Mutating an antibody Fv against a Xanthomonas DUF1311 protein

The target is a DUF1311 domain-containing protein from Xanthomonas, and the binder is an antibody Fv with heavy (HC) and light (LC) variable domains.

Target sequence: MRARRDIALAVLLTPPGLAEAACTIPAEVDPEHHAGFCALPQEIRAFVARQDVCTHFAGEEPYAAARRRELETAMAKYCDGNEATWATLRAKYRQNPLRDAWLDRYGEDAGLDVP

Starting Fv: VH: EVQLVQSGPELKKPGASVKVSCKASGYSFIFSLINWVRQAPGQGLEWMGWIETFEGKPTYADDFKGRFVFSLDTSVSTAYLQISSLKAEDTAVYYCERGQKPVNWGQGTLVTVSS VL: DIQVTQSPSSLSASVGDRVTITCITSTDVEIYLNWYQQKPGKVPKLLISGGTTLQPGVPSRFSGSGSGTDFTLTISSLQPEDVATYYCLQGLKLPFTFGQGTKVEIK

The site centers on a target loop running from Glu60 to Ala64 and the helix after it, including Ala65 to Arg68. Nearby, target Val53, His56, Phe57 and Tyr78 offer a largely hydrophobic surface, bordered by Ala27, Glu28 and Lys77. Binder residues always carry HC or LC, and are numbered sequentially along each chain.

Every structure and outcome here comes from prediction, and none has been measured. Each variant is built on and compared with the reference, the best design so far, which is initially the starting Fv.

1. HC Phe54→Arg is predicted to destabilize the complex. In the reference, this CDR-H2 ring rests against target Glu28, Val53, Phe57 and Tyr78, whereas the arginine variant cannot be placed reliably on the target. A charged group is probably a poor substitute for a ring among such hydrophobic neighbors.

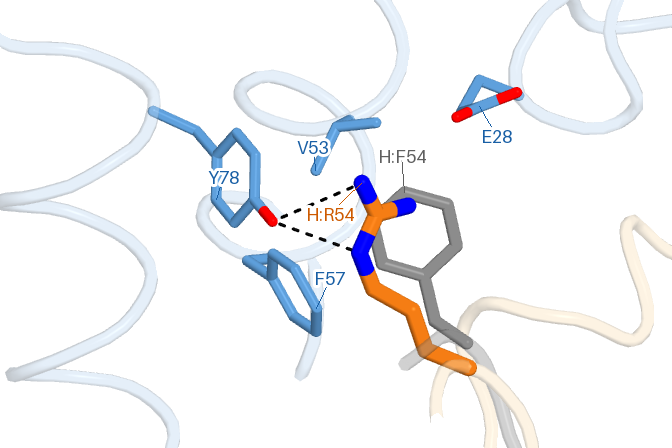
HC Phe54→Arg, with the old side chain in gray, the new one in orange, and target Glu28, Val53, Phe57 and Tyr78 in blue. Here and below, any dashes link polar atoms that lie close in one sampled model; the discussion ignores those that don't recur across predictions.

2. LC Leu92→Gly is computed to be strongly favorable, and this variant becomes the reference. The CDR-L3 leucine makes a backbone hydrogen bond to target Arg69, while glycine only grazes Ala65. Elsewhere, LC Glu30 gains a salt bridge to target Arg68, and HC Trp50 exchanges target Glu70 for Ala64. HC Phe54 loses contact with target Glu28, and HC Glu55 its hydrogen bond to target Tyr78. Removing the side chain may let the whole Fv settle differently against the helix.

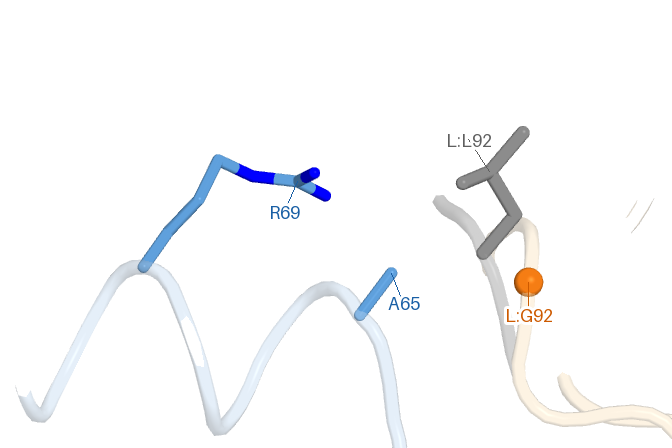
LC Leu92→Gly beside target Ala65 and Arg69.

3. The combination HC Ile30→Ala + HC Gln100→Asn + LC Gly91→Ala + LC Gly92→Leu is predicted to destabilize the complex greatly. HC Ala30 keeps target Ala27 but loses Glu28, and HC Asn100 touches target Glu60 without the former hydrogen bond. LC Ala91 retains the backbone bond to target Ala65 and adds contact with Ala64. LC Leu92 brushes the helix, and the LC Glu30 salt bridge disappears. Undoing the previous gain is a likely contributor, though the other mutations may also cost something.

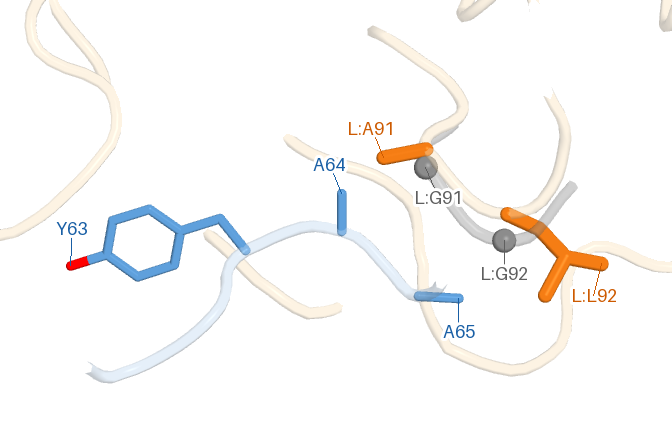
LC Gly91→Ala + LC Gly92→Leu with target Tyr63, Ala64 and Ala65.

4. Together, HC Phe54→Tyr + HC Lys101→Thr + HC Val103→Thr + LC Ser49→Phe are computed to be unfavorable. HC Tyr54 keeps the hydrophobic contacts and hydrogen-bonds to target Glu28, while framework LC Phe49 reaches target Glu61 as well as Tyr63. Neither threonine holds a steady contact, so target Tyr63 loses its packing with HC Val103, although it gains a hydrogen bond from HC Asn35. The CDR-H3 losses may outweigh the gains, but no mutation is isolated.

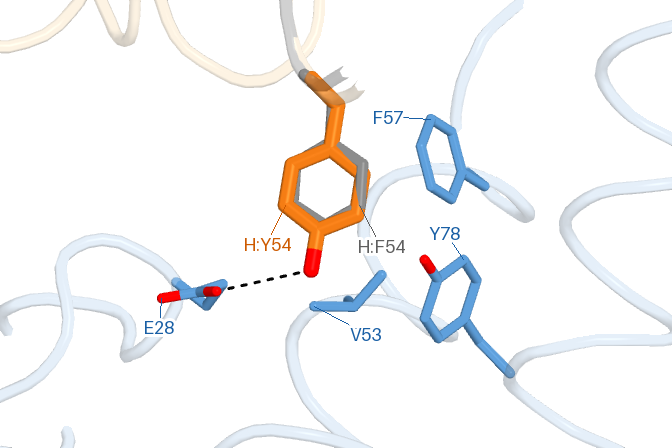
HC Phe54→Tyr among target Glu28, Val53, Phe57 and Tyr78.

5. LC Tyr32→Lys is predicted to destabilize the complex severely. The CDR-L1 tyrosine lies across target Tyr63, Ala64 and Ala65 and hydrogen-bonds to Arg68; with lysine, no dependable binding mode emerges. Lysine lacks the flat face that covers this stretch, and its charge may be repelled by target Arg68.

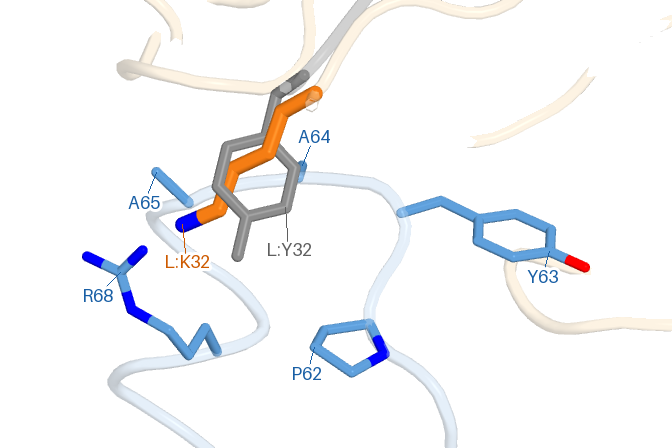
LC Tyr32→Lys, laid onto the reference pose, with target Pro62 to Ala65 and Arg68.

6. HC Leu33→Glu + HC Gly99→Phe + LC Ser49→Met + LC Thr53→Lys is computed to be highly unfavorable. Where leucine simply leans on target Arg67, HC Glu33 forms a salt bridge with it and a hydrogen bond to Tyr63, but also sits close to target Glu60 and Glu70. HC Phe99 and LC Met49 both meet target Tyr63, and LC Lys53 makes a new salt bridge to target Glu61. Repulsion among the carboxylates could outweigh these additions, though the mutations are not tested separately.

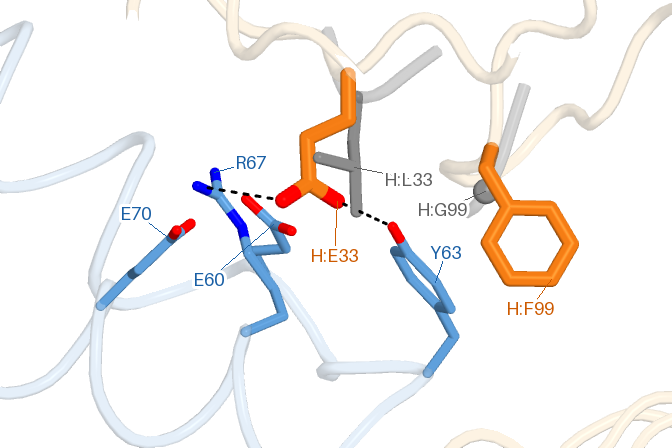
HC Leu33→Glu + HC Gly99→Phe with target Glu60, Tyr63, Arg67 and Glu70.

7. Introducing HC Leu33→Tyr + HC Glu55→Pro + HC Lys101→Leu + LC Tyr32→Arg is predicted to destabilize the complex markedly. The model is too uncertain to show new contacts. Proline removes the carboxylate that pairs with target Lys77, and LC Arg32 would put a positive charge near target Arg68, as lysine would in variant 5. Either could contribute, as could the other changes.

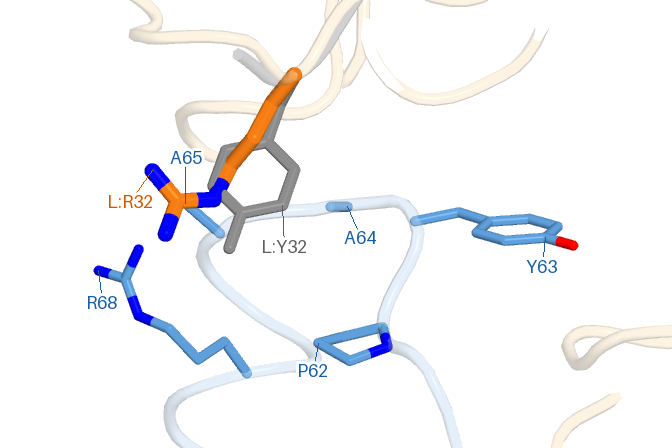
LC Tyr32→Arg, superposed on the reference pose, with target Pro62 to Ala65 and Arg68.

8. On its own, LC Gly92→Thr is computed to be very unfavorable. Threonine restores the backbone hydrogen bond to target Arg69, and the wider interface reverts to its starting pattern: HC Trp50 returns from target Ala64 to Glu70, and LC Glu30 releases target Arg68. Since leucine and threonine behave alike, the advantage of glycine probably lies in its small size or backbone freedom.

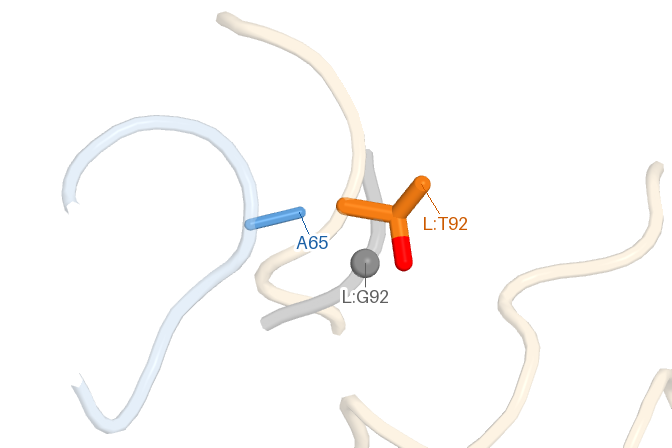
LC Gly92→Thr next to target Ala65.

9. HC Phe54→Leu is predicted to destabilize the complex substantially. Leucine still touches target Phe57 and Tyr78 but no longer reaches Val53. Hydrophobicity alone seems insufficient here, and the breadth of the ring is probably needed to span the patch.

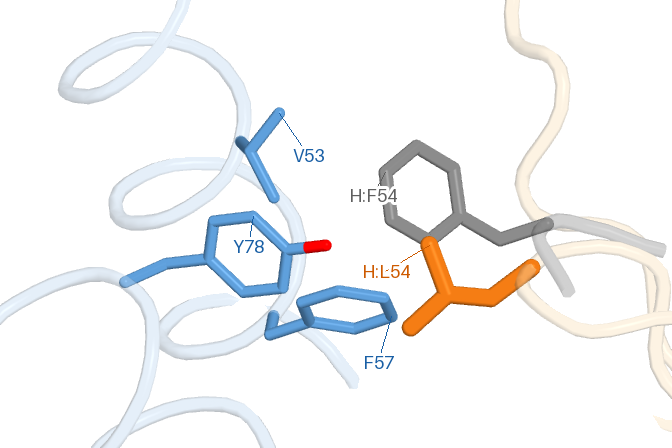
HC Phe54→Leu facing target Val53, Phe57 and Tyr78.

10. LC Asn34→Gly is computed to be roughly neutral, so the reference is retained. Asparagine makes only glancing contact with target Tyr63, and glycine makes none that persists. There appears to be little to lose in this background.

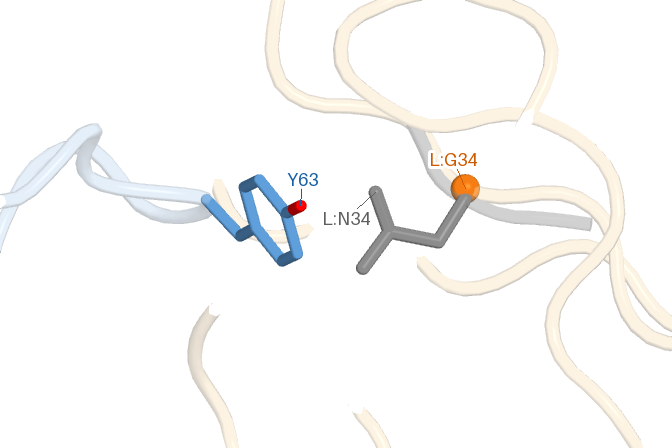
LC Asn34→Gly and target Tyr63.

11. With HC Phe54→Asp, the computed effect is strongly unfavorable. The ring that covers target Val53, Phe57 and Tyr78 is gone, and the Fv finds no convincing placement. A short carboxylate would be costly to bury there. Both charges and an aliphatic side chain have now fared worse than phenylalanine, suggesting a preference for the aromatic ring.

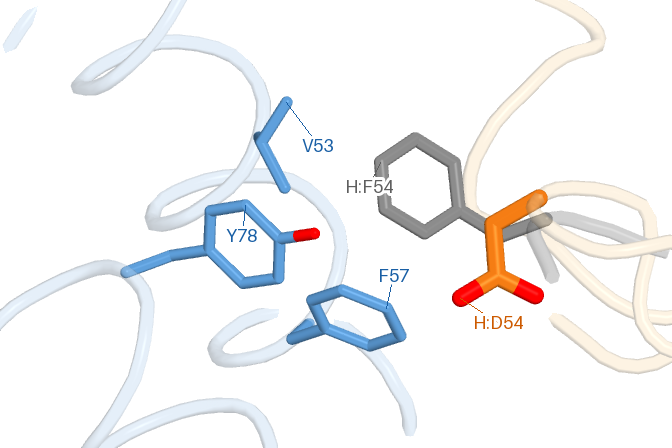
HC Phe54→Asp with target Val53, Phe57 and Tyr78.

12. The set HC Phe31→His + HC Lys101→Leu + LC Asn34→Gln + LC Gly91→Asp is predicted to destabilize the complex heavily. Its binding geometry is unresolved, so only the old contacts offer clues. HC Phe31 sits against target Glu28, Val53, His56 and Phe57, where histidine may be too polar. LC Gly91 bonds backbone to backbone with target Ala65, an approach that may be too close for aspartate. The other two positions have only faint contacts in the reference.

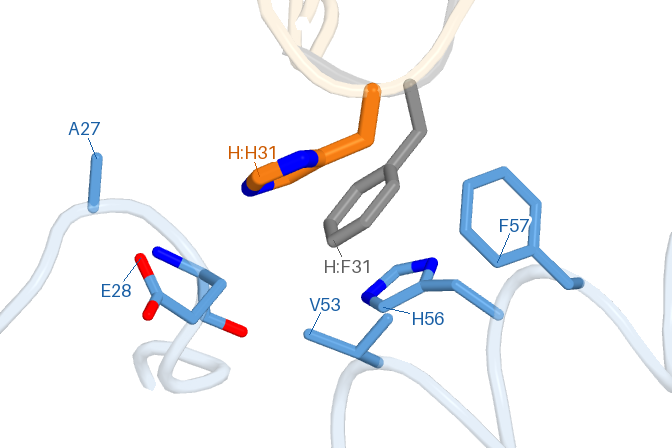
HC Phe31→His, laid onto the reference pose, with target Ala27, Glu28, Val53, His56 and Phe57.

13. HC Leu33→Ile leaves predicted stability essentially unchanged and is not carried forward. Both isomers rest against target Arg67, which suggests that this contact tolerates a change in branching.

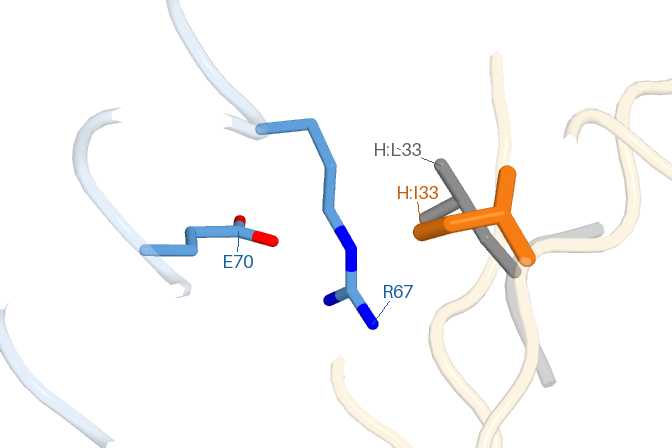
HC Leu33→Ile near target Arg67 and Glu70.

14. HC Ile30→Trp + HC Phe31→Asn + HC Phe54→Leu + LC Gly92→Met is computed to be unfavorable by a wide margin. No trustworthy arrangement of the complex is found. The variant removes both rings that cover target Val53 and Phe57, adds bulk beside target Ala27 and Glu28, and gives up LC Gly92. HC Phe54→Leu is already costly alone; the shares of the others are unknown.

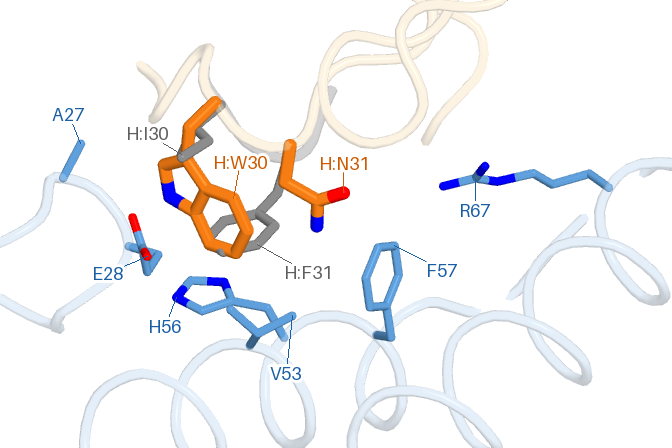
HC Phe31→Asn + HC Ile30→Trp with target Ala27, Glu28, Val53, His56, Phe57 and Arg67.

15. The single mutation HC Phe31→Leu is predicted to destabilize the complex sharply. Leucine keeps target Val53, His56 and Phe57 but loses Glu28, which HC Phe54 picks up. So modest a shift hardly explains the size of the penalty. Perhaps a ring fits against target His56 and Phe57 more snugly than a branched chain can.

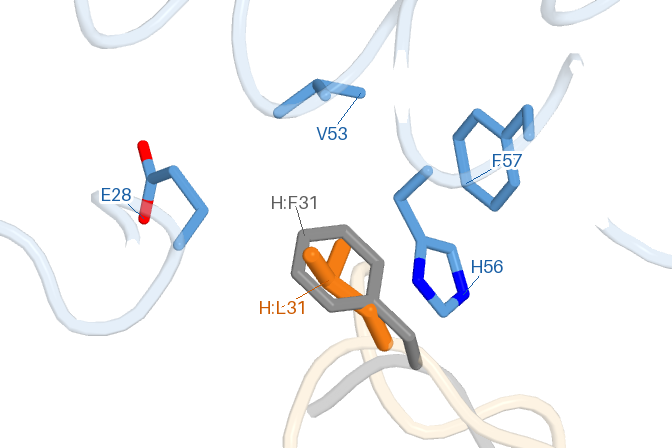
HC Phe31→Leu beside target Glu28, Val53, His56 and Phe57.

16. HC Ser28→Asn + HC Gly99→Phe + HC Gln100→Asn + LC Tyr32→Trp is predicted to stabilize the complex and becomes the reference. HC Asn28 hydrogen-bonds to the backbone of target Ala27, where serine has no lasting contact. HC Phe99 presses against target Tyr63, which glycine only skims, and LC Asn34 gains a hydrogen bond to that residue's backbone. LC Trp32 gives up the hydrogen bond to target Arg68 but covers Pro62 to Ala65 and Arg68. HC Asn100 keeps contact with target Glu60 without its hydrogen bond, and the LC Glu30 salt bridge is lost. Broader aromatic packing plausibly compensates, but no single mutation can be credited; HC Asn100 and HC Phe99 also occur in unfavorable variants 3 and 6, respectively.

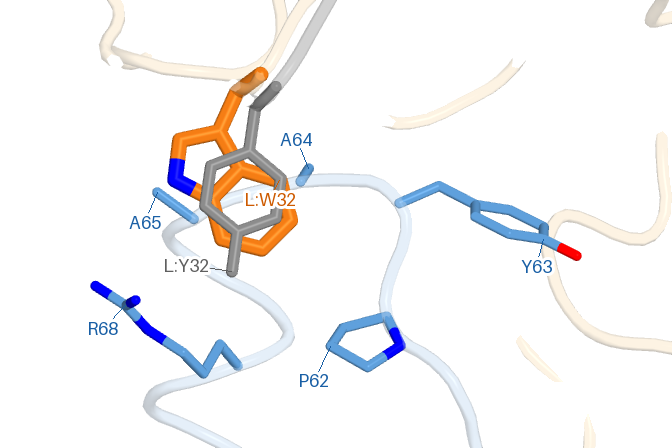
LC Tyr32→Trp with target Pro62, Tyr63, Ala64, Ala65 and Arg68.

Variant 16 is the best design overall, with a confidently modelled interface, and is computed to be far more favorable than the starting Fv. It carries HC Ser28→Asn + HC Gly99→Phe + HC Gln100→Asn + LC Tyr32→Trp + LC Leu92→Gly.

Final Fv: VH: EVQLVQSGPELKKPGASVKVSCKASGYNFIFSLINWVRQAPGQGLEWMGWIETFEGKPTYADDFKGRFVFSLDTSVSTAYLQISSLKAEDTAVYYCERFNKPVNWGQGTLVTVSS VL: DIQVTQSPSSLSASVGDRVTITCITSTDVEIWLNWYQQKPGKVPKLLISGGTTLQPGVPSRFSGSGSGTDFTLTISSLQPEDVATYYCLQGGKLPFTFGQGTKVEIK

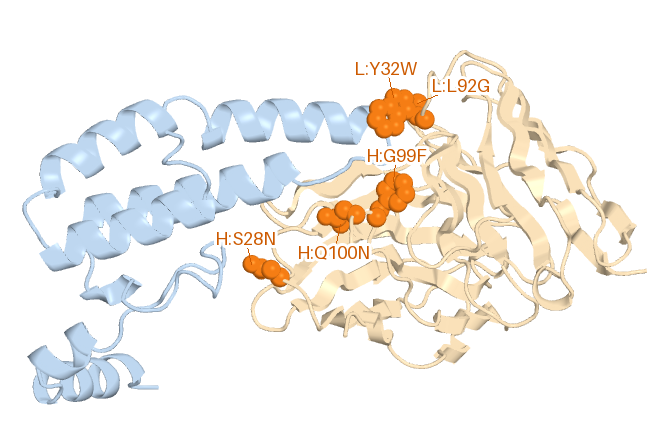
The whole final complex, with the target in pale blue, the binder in pale orange, and side chains that differ from the start as orange spheres.

The predictions favor aromatic cover on two parts of this target. Over the patch around target Val53 and Phe57, they favor HC Phe31 and HC Phe54, with even leucine a poor replacement at either. Along target Pro62 to Ala65, they favor tyrosine or tryptophan at LC position 32. In the best model, HC Phe99, HC Val103 and LC Leu46 also surround target Tyr63, although their individual contributions are untested.

Against the helix, the predictions favor glycine at LC position 92, the only improvement traced to a single mutation, beside the backbone hydrogen bond from LC Gly91 to target Ala65. Leucine or isoleucine serves at HC position 33 against target Arg67, and HC Glu55 keeps its salt bridge to target Lys77. They argue against charge at HC position 54, a positive residue at LC position 32, leucine or threonine at LC position 92 and, less certainly, an acid at HC position 33. Extra hydrogen bonds and salt bridges alone are a poor guide to predicted stability here, since several unfavorable variants gain them and the best design gives some up.